Interviewer: The target is Single Cache domain-containing protein, with this sequence: MKRFALIFLALLSSMIFPNAYADNPSDAIDMVEKGLAYVKKNSIEALIKEVNNKNPEFVKGEIYLVVRSIDGTTMAHPVNPKLIGKNMIVLPDADGKLFRKEIVEGAKSKGKGWVDYRYNNPVTKQLENKSTYYVRSGDYTLEAGIYKGN

The starting nanobody, numbered sequentially along its chain, is: DVQLVESGGGLVQPGGSLRLSCAASGRSISNLMTGWFRQAPGKEREFIGAIIWRKDKTYYALSEKGRFTISRDNSKNTLYLQMNSLRPEDTAVYYCAASSDPGEFFPEAIDYWGQGTLVTVSS

Predicted complex (target, then binder):
Amino acid sequence: MKRFALIFLALLSSMIFPNAYADNPSDAIDMVEKGLAYVKKNSIEALIKEVNNKNPEFVKGEIYLVVRSIDGTTMAHPVNPKLIGKNMIVLPDADGKLFRKEIVEGAKSKGKGWVDYRYNNPVTKQLENKSTYYVRSGDYTLEAGIYKGN
Amino acid sequence: DVQLVESGGGLVQPGGSLRLSCAASGRSISNLMTGWFRQAPGKEREFIGAIIWRKDKTYYALSEKGRFTISRDNSKNTLYLQMNSLRPEDTAVYYCAASSDPGEFFPEAIDYWGQGTLVTVSS
């Protein structure tokens, strides 16, 4: 009995580590709200610069802020600078979902919302289920996503 | 890994048609996005369009005007680019490309490139 309990506890410890990295929806909301507060105090141009300079306020592991123009052009991306200047609204996720188009259309029509899609996780390097919160700020969207695990 | 080999390039007159092929070999490409880019002299590689292989669903650049059609033959593991109403400005090297990350299908994020095939549109 005692020997099985020790083995069982070791297995539980291993299983707990993956769950310790699961994101909460509030992590995305907080990241976007931090960006919105920064814009209010400074400007959208200043935020774009800070995000692209990898200011740690806007990059926390797999949670990061993206700025997109309302026409779909990526203005700021702290994890993947290759995306800056690209308009990728025609590109789908692995399931054919035009998630960037949904973000832009949602920002125009509702001002804020959530989009679910599949995307590369910069920490795990795996294609994972992602949910992105977006809020319109003038001619831009501020976006942050959580990875929901596989 | 995946190997991509383009063929079917050559000289064609304005208004003509040409079909490019991209034979894929190696591991399964069913989970990849595969597609076509081109590079005209002195320009950067330009996205034309792509397919999510397992979905048989095509996606084209915003600039595409309907002259080009992407298709596949699953039995031959081959991607096609049908080019119609060709113009001199279509002169370029045409590249086949594949990526495991369809949301980032642009040159700097491509996992696998073919060697390219030259298409010259000239009288």

Designer: Every structure and outcome here reflects a model's prediction of the interface rather than a measurement.

Interviewer: What comes of changing P to S at position 102, in the binder's CDR3?

Designer: A large predicted loss. P102 rests against the target's D93 and A94, and with serine the binder cannot be placed reliably. Proline restricts the backbone, so it may hold this loop in shape.

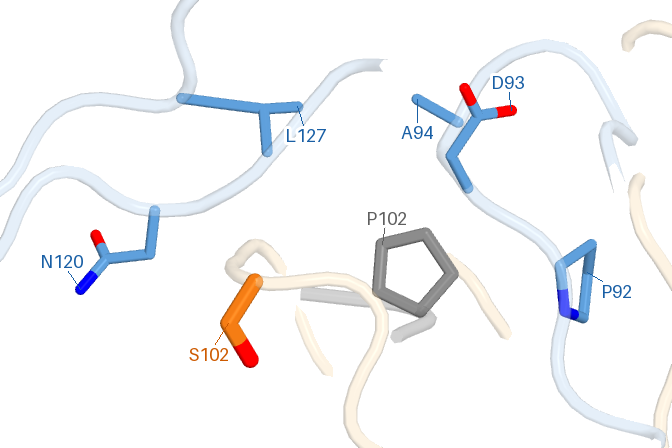
P to S at binder position 102, overlaid on the earlier pose, with the old side chain gray, the new one orange, and target residues including P92, D93 and A94 blue. These views use one predicted model apiece and draw its polar contacts as dashes; the text follows the consensus of the predictions, so the two can differ.

Interviewer: And I to L at position 52, in CDR2?

Designer: It outperforms the start in silico by a wide margin and becomes the incumbent. I52 lies against the target's P92, whereas L52 only grazes the loop from D93 to G96. Such light contacts don't explain the gain, though branching farther from the backbone may let the surfaces settle together better.

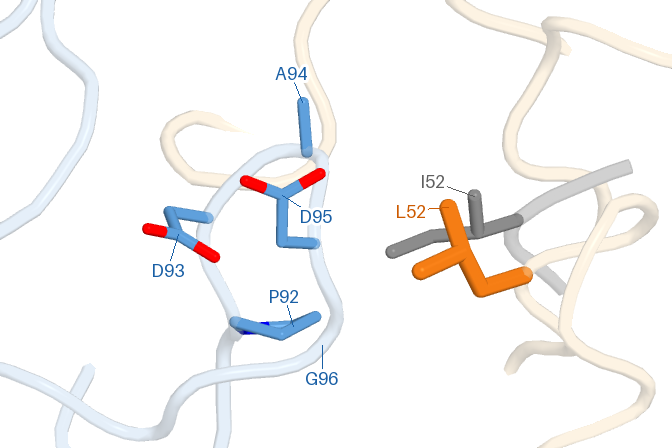
I to L at binder position 52, beside target residues P92 through G96.

Interviewer: What about F to Y at position 106, in CDR3?

Designer: It is predicted to be neutral, so F106 stays. Both rings touch the target's L83, K86 and M88. Tyrosine gives up contact with K82 and hydrogen-bonds to N80, while the binder's P102 loses its contact with target D93. The new bond brings no evident net benefit.

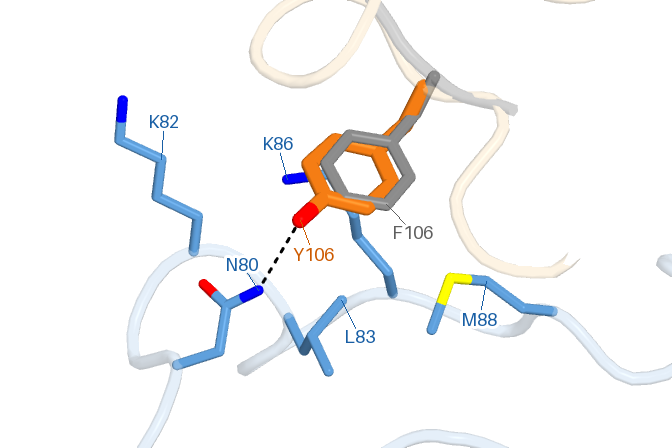
F to Y at binder position 106, with target N80, K82, L83, K86 and M88.

Interviewer: How does P to K at position 102 fare?

Designer: It is predicted to be strongly deleterious. The incumbent's proline touches the target's D93, while the lysine variant has no dependable placement. A positive charge might seem to suit that aspartate, but apparently it cannot make up for losing the rigid ring.

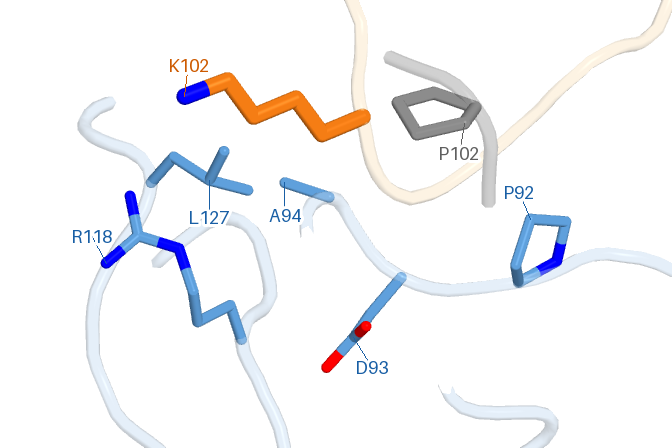
P to K at binder position 102, overlaid on the earlier pose near target D93, A94 and R118.

Interviewer: Suppose the change is E to D at position 104, also in CDR3.

Designer: That is predicted to be tolerated without a gain, and E104 is kept. Glutamate hydrogen-bonds to the target's N80 and Y119 and touches L83. The shorter aspartate retains Y119 and L83 but exchanges the N80 bond for a salt bridge with R100, and binder P102 loses touch with target D93. Either acid seems able to find partners here.

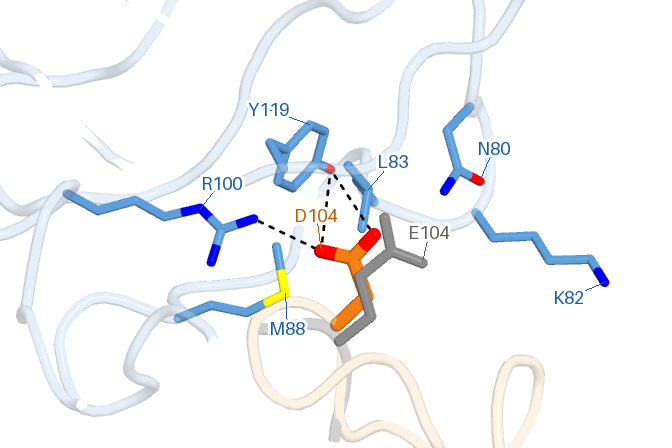
E to D at binder position 104, with target N80, L83, R100 and Y119.

Interviewer: And F to D at position 106?

Designer: It underperforms badly in silico. Phenylalanine covers the target's K82, L83, K86 and M88, and with aspartate no trustworthy complex emerges. Despite the lysines, this patch probably wants a nonpolar partner for its leucine, methionine and lysine carbon chains. Burying a charge there would be costly.

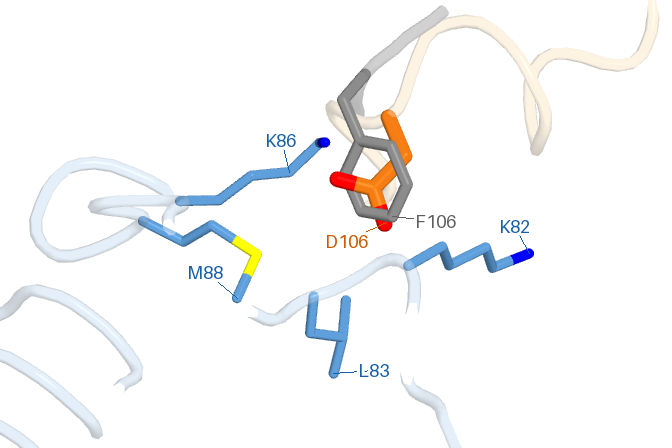
F to D at binder position 106, overlaid on the earlier pose beside target K82, L83, K86 and M88.

Interviewer: What does Y to I at position 59, in CDR2, do?

Designer: It is predicted to be severely damaging. In the incumbent, Y59 lies against the target's P92 and L98 and hydrogen-bonds to the backbone of G96. The isoleucine variant's placement is uncertain, plausibly because it has neither the flat ring nor the hydroxyl.

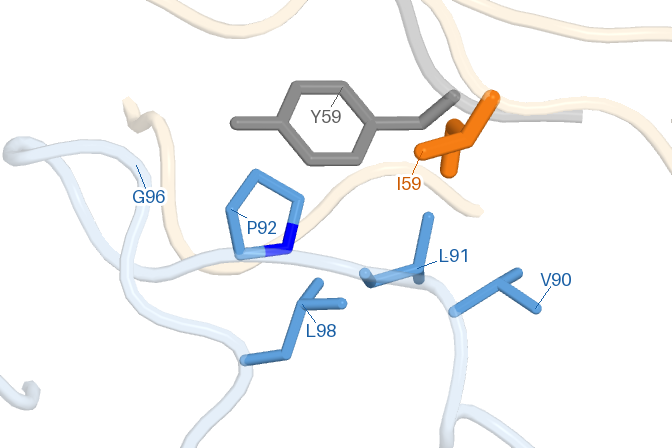
Y to I at binder position 59, overlaid on the earlier pose near target P92, G96 and L98.

Interviewer: How about P to L at position 102?

Designer: This is a large predicted loss. Leucine touches the target's A94 where proline touches D93, a shift too small to explain the result. With serine, lysine and leucine all faring poorly, the likeliest common cause is the loss of proline's backbone constraint.

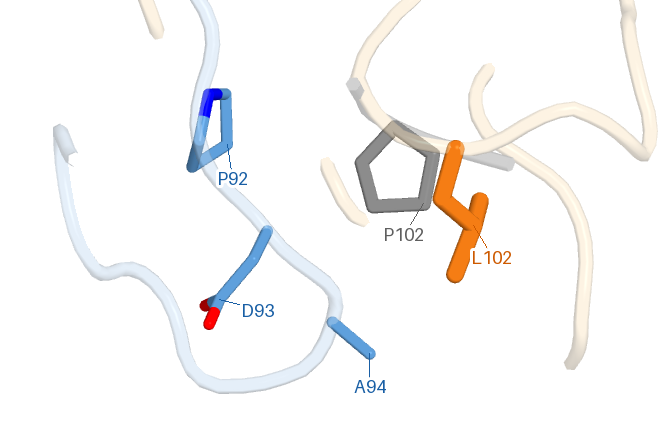
P to L at binder position 102, with target P92, D93 and A94.

Interviewer: What happens with L to F at position 52?

Designer: The variant greatly underperforms the incumbent in silico. Leucine just brushes the target's D93 through G96, and phenylalanine leaves the binder without a reliable position. The space may be selective about shape, suiting leucine better than either a broad ring or isoleucine's early branch.

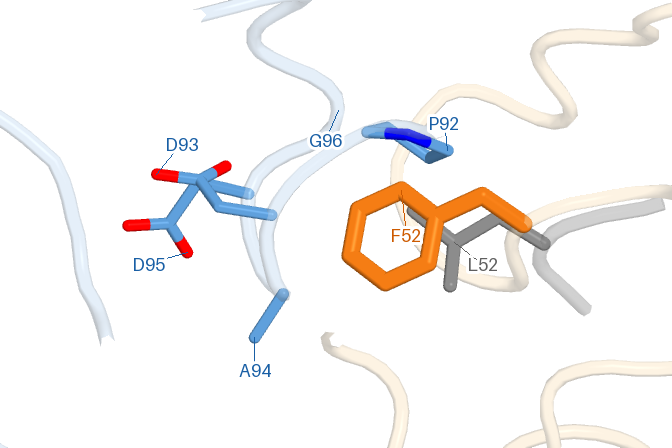
L to F at binder position 52, overlaid on the earlier pose along target P92 through G96.

Interviewer: And the trial of F to W at position 105, in CDR3?

Designer: It is predicted to be highly deleterious. Both rings sit against the target's L91, so the contacts don't account for the difference. The bulkier indole may be hard to accommodate without disturbing the loop.

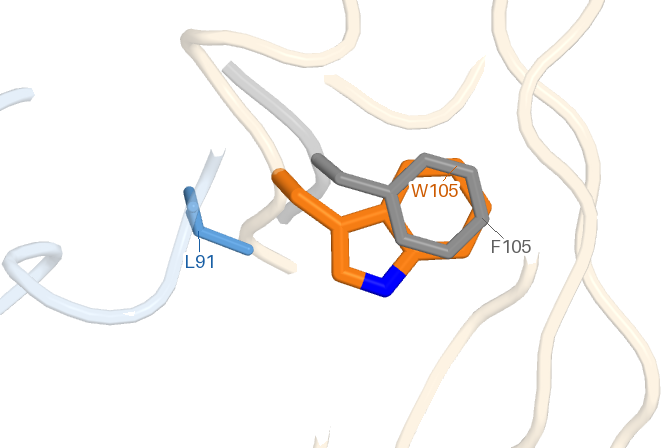
F to W at binder position 105, next to target L91.

Interviewer: Where does Y to H at position 59 land?

Designer: It is a predicted loss, though milder than with isoleucine. Histidine still touches the target's P92, but loses L98 and hydrogen-bonds to the backbone of V90 instead of G96. A smaller polar ring seems to do only part of tyrosine's job.

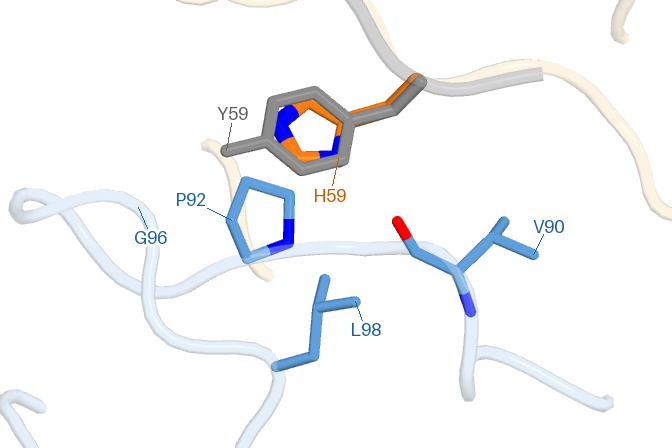
Y to H at binder position 59, with target V90, P92, G96 and L98.

Interviewer: What about A to S at position 109, in CDR3?

Designer: The change is predicted to be neutral, and alanine stays. A109 has no consistent target contact in this incumbent, while serine hydrogen-bonds to the target's K82. That bond may merely replace ones both groups would make with water.

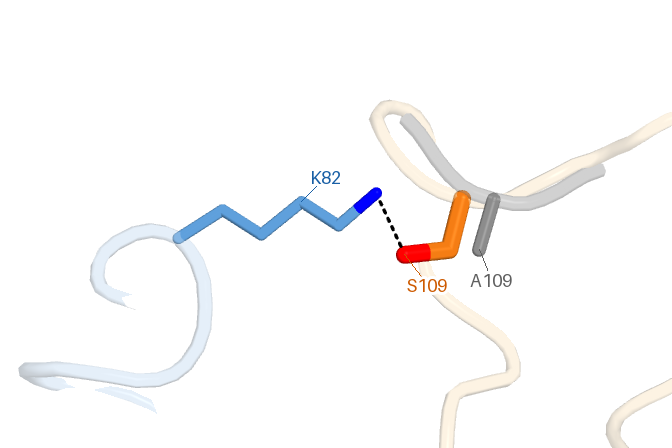
A to S at binder position 109, near target K82.

Interviewer: And Y to L at position 59?

Designer: A steep predicted loss. Tyrosine's contacts with the target's P92, G96 and L98 give way to an uncertain arrangement. Since leucine and isoleucine both fare worse than histidine, this site probably needs a ring, a hydrogen-bonding group or both.

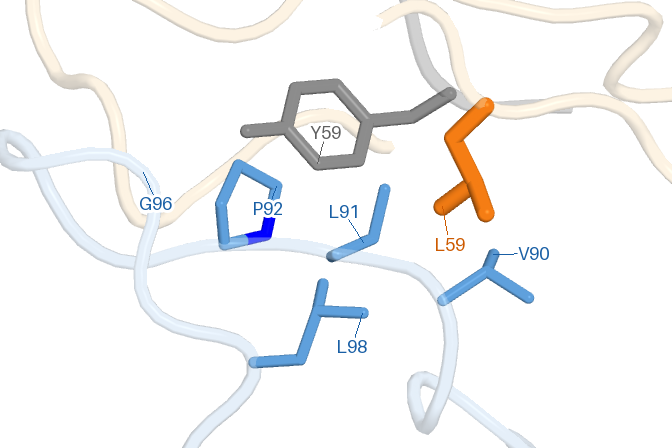
Y to L at binder position 59, overlaid on the earlier pose near target P92, G96 and L98.

Interviewer: How does G to S at position 103, in CDR3, turn out?

Designer: It is predicted to be beneficial and joins L52 in the incumbent. The backbone keeps its hydrogen bonds to the target's R100 and the backbone of P92, and serine adds contact with F99, although binder P102 no longer touches target D93. The small side chain may fill a gap or steady the loop.

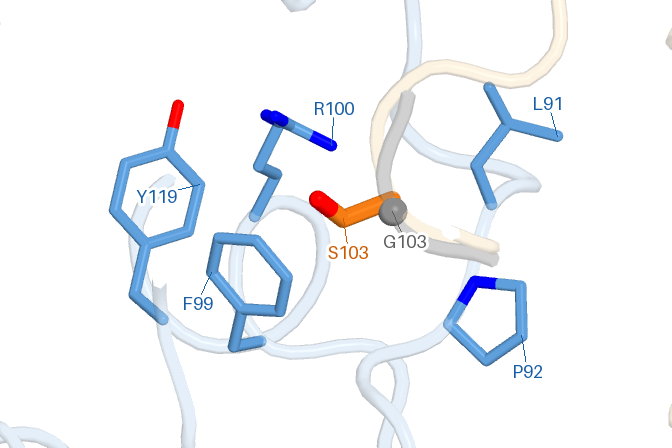
G to S at binder position 103, with target P92, F99, R100 and Y119.

Interviewer: What comes of F to I at position 106?

Designer: It is predicted to be advantageous and is carried forward with L52 and S103. Isoleucine keeps the target's K82, K86 and M88 but gives up L83. Elsewhere on the binder, S103 now touches target Y119, E104 forms a salt bridge with target K82, and E108 leans on that same lysine. A compact hydrophobic residue may let its neighbours draw closer while still covering the patch.

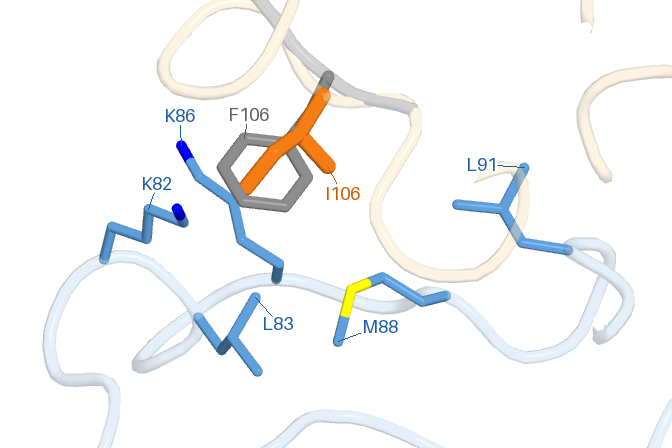
F to I at binder position 106, with target K82, L83, K86 and M88.

Interviewer: And A to V at position 109?

Designer: It comes out level in silico, so the incumbent stands. Alanine by now rests against the target's K82, which valine only skims. Binder E108 gains a backbone hydrogen bond to that lysine, while E104 loses its salt bridge to it and I106 its contact. These shifts may roughly cancel.

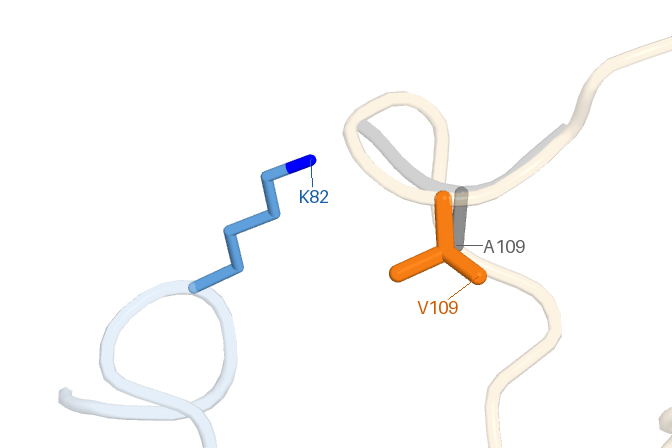
A to V at binder position 109, near target K82.

Interviewer: Which design is best overall?

Designer: The one combining I to L at position 52, G to S at position 103 and F to I at position 106. It far outperforms the start in silico, with a confidently predicted interface. Its sequence is: DVQLVESGGGLVQPGGSLRLSCAASGRSISNLMTGWFRQAPGKEREFIGAILWRKDKTYYALSEKGRFTISRDNSKNTLYLQMNSLRPEDTAVYYCAASSDPSEFIPEAIDYWGQGTLVTVSS

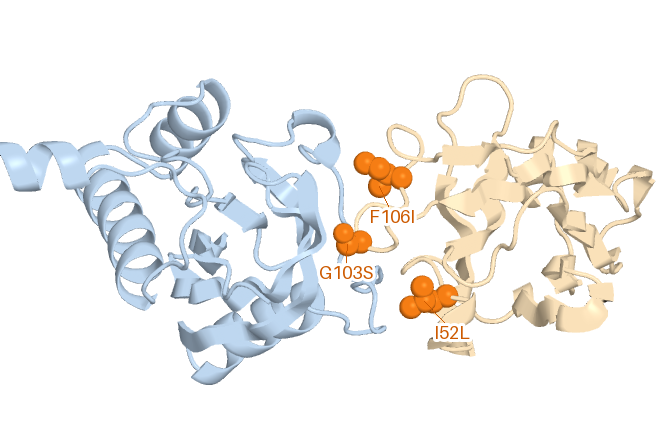
The whole final complex, with the target pale blue, the binder pale orange and the side chains that differ from the start as orange spheres.

Interviewer: So what does this target want from a binder?

Designer: The predictions favor a close fit around the target loop from I89 to L98. The binder's M33 and Y59 meet P92, F47 and F105 meet L91, L62 meets I89 and V90, and the basic R54 and K55 meet D95. Of these binder positions, only 59 and 105 are varied, and they favor tyrosine and phenylalanine respectively. Nearby, the predictions prefer leucine at 52, proline at 102 and serine at 103, the first two probably for shape more than direct contact.

Facing the target's N80 to M88, they favor a hydrophobic residue at 106, with isoleucine the best of those tried. Either acid serves at 104, and alanine, serine or valine at 109. They argue against replacing P102, putting larger rings at 52 or 105, using an aliphatic residue or histidine at 59, and placing aspartate at 106, even with the target's lysines close by.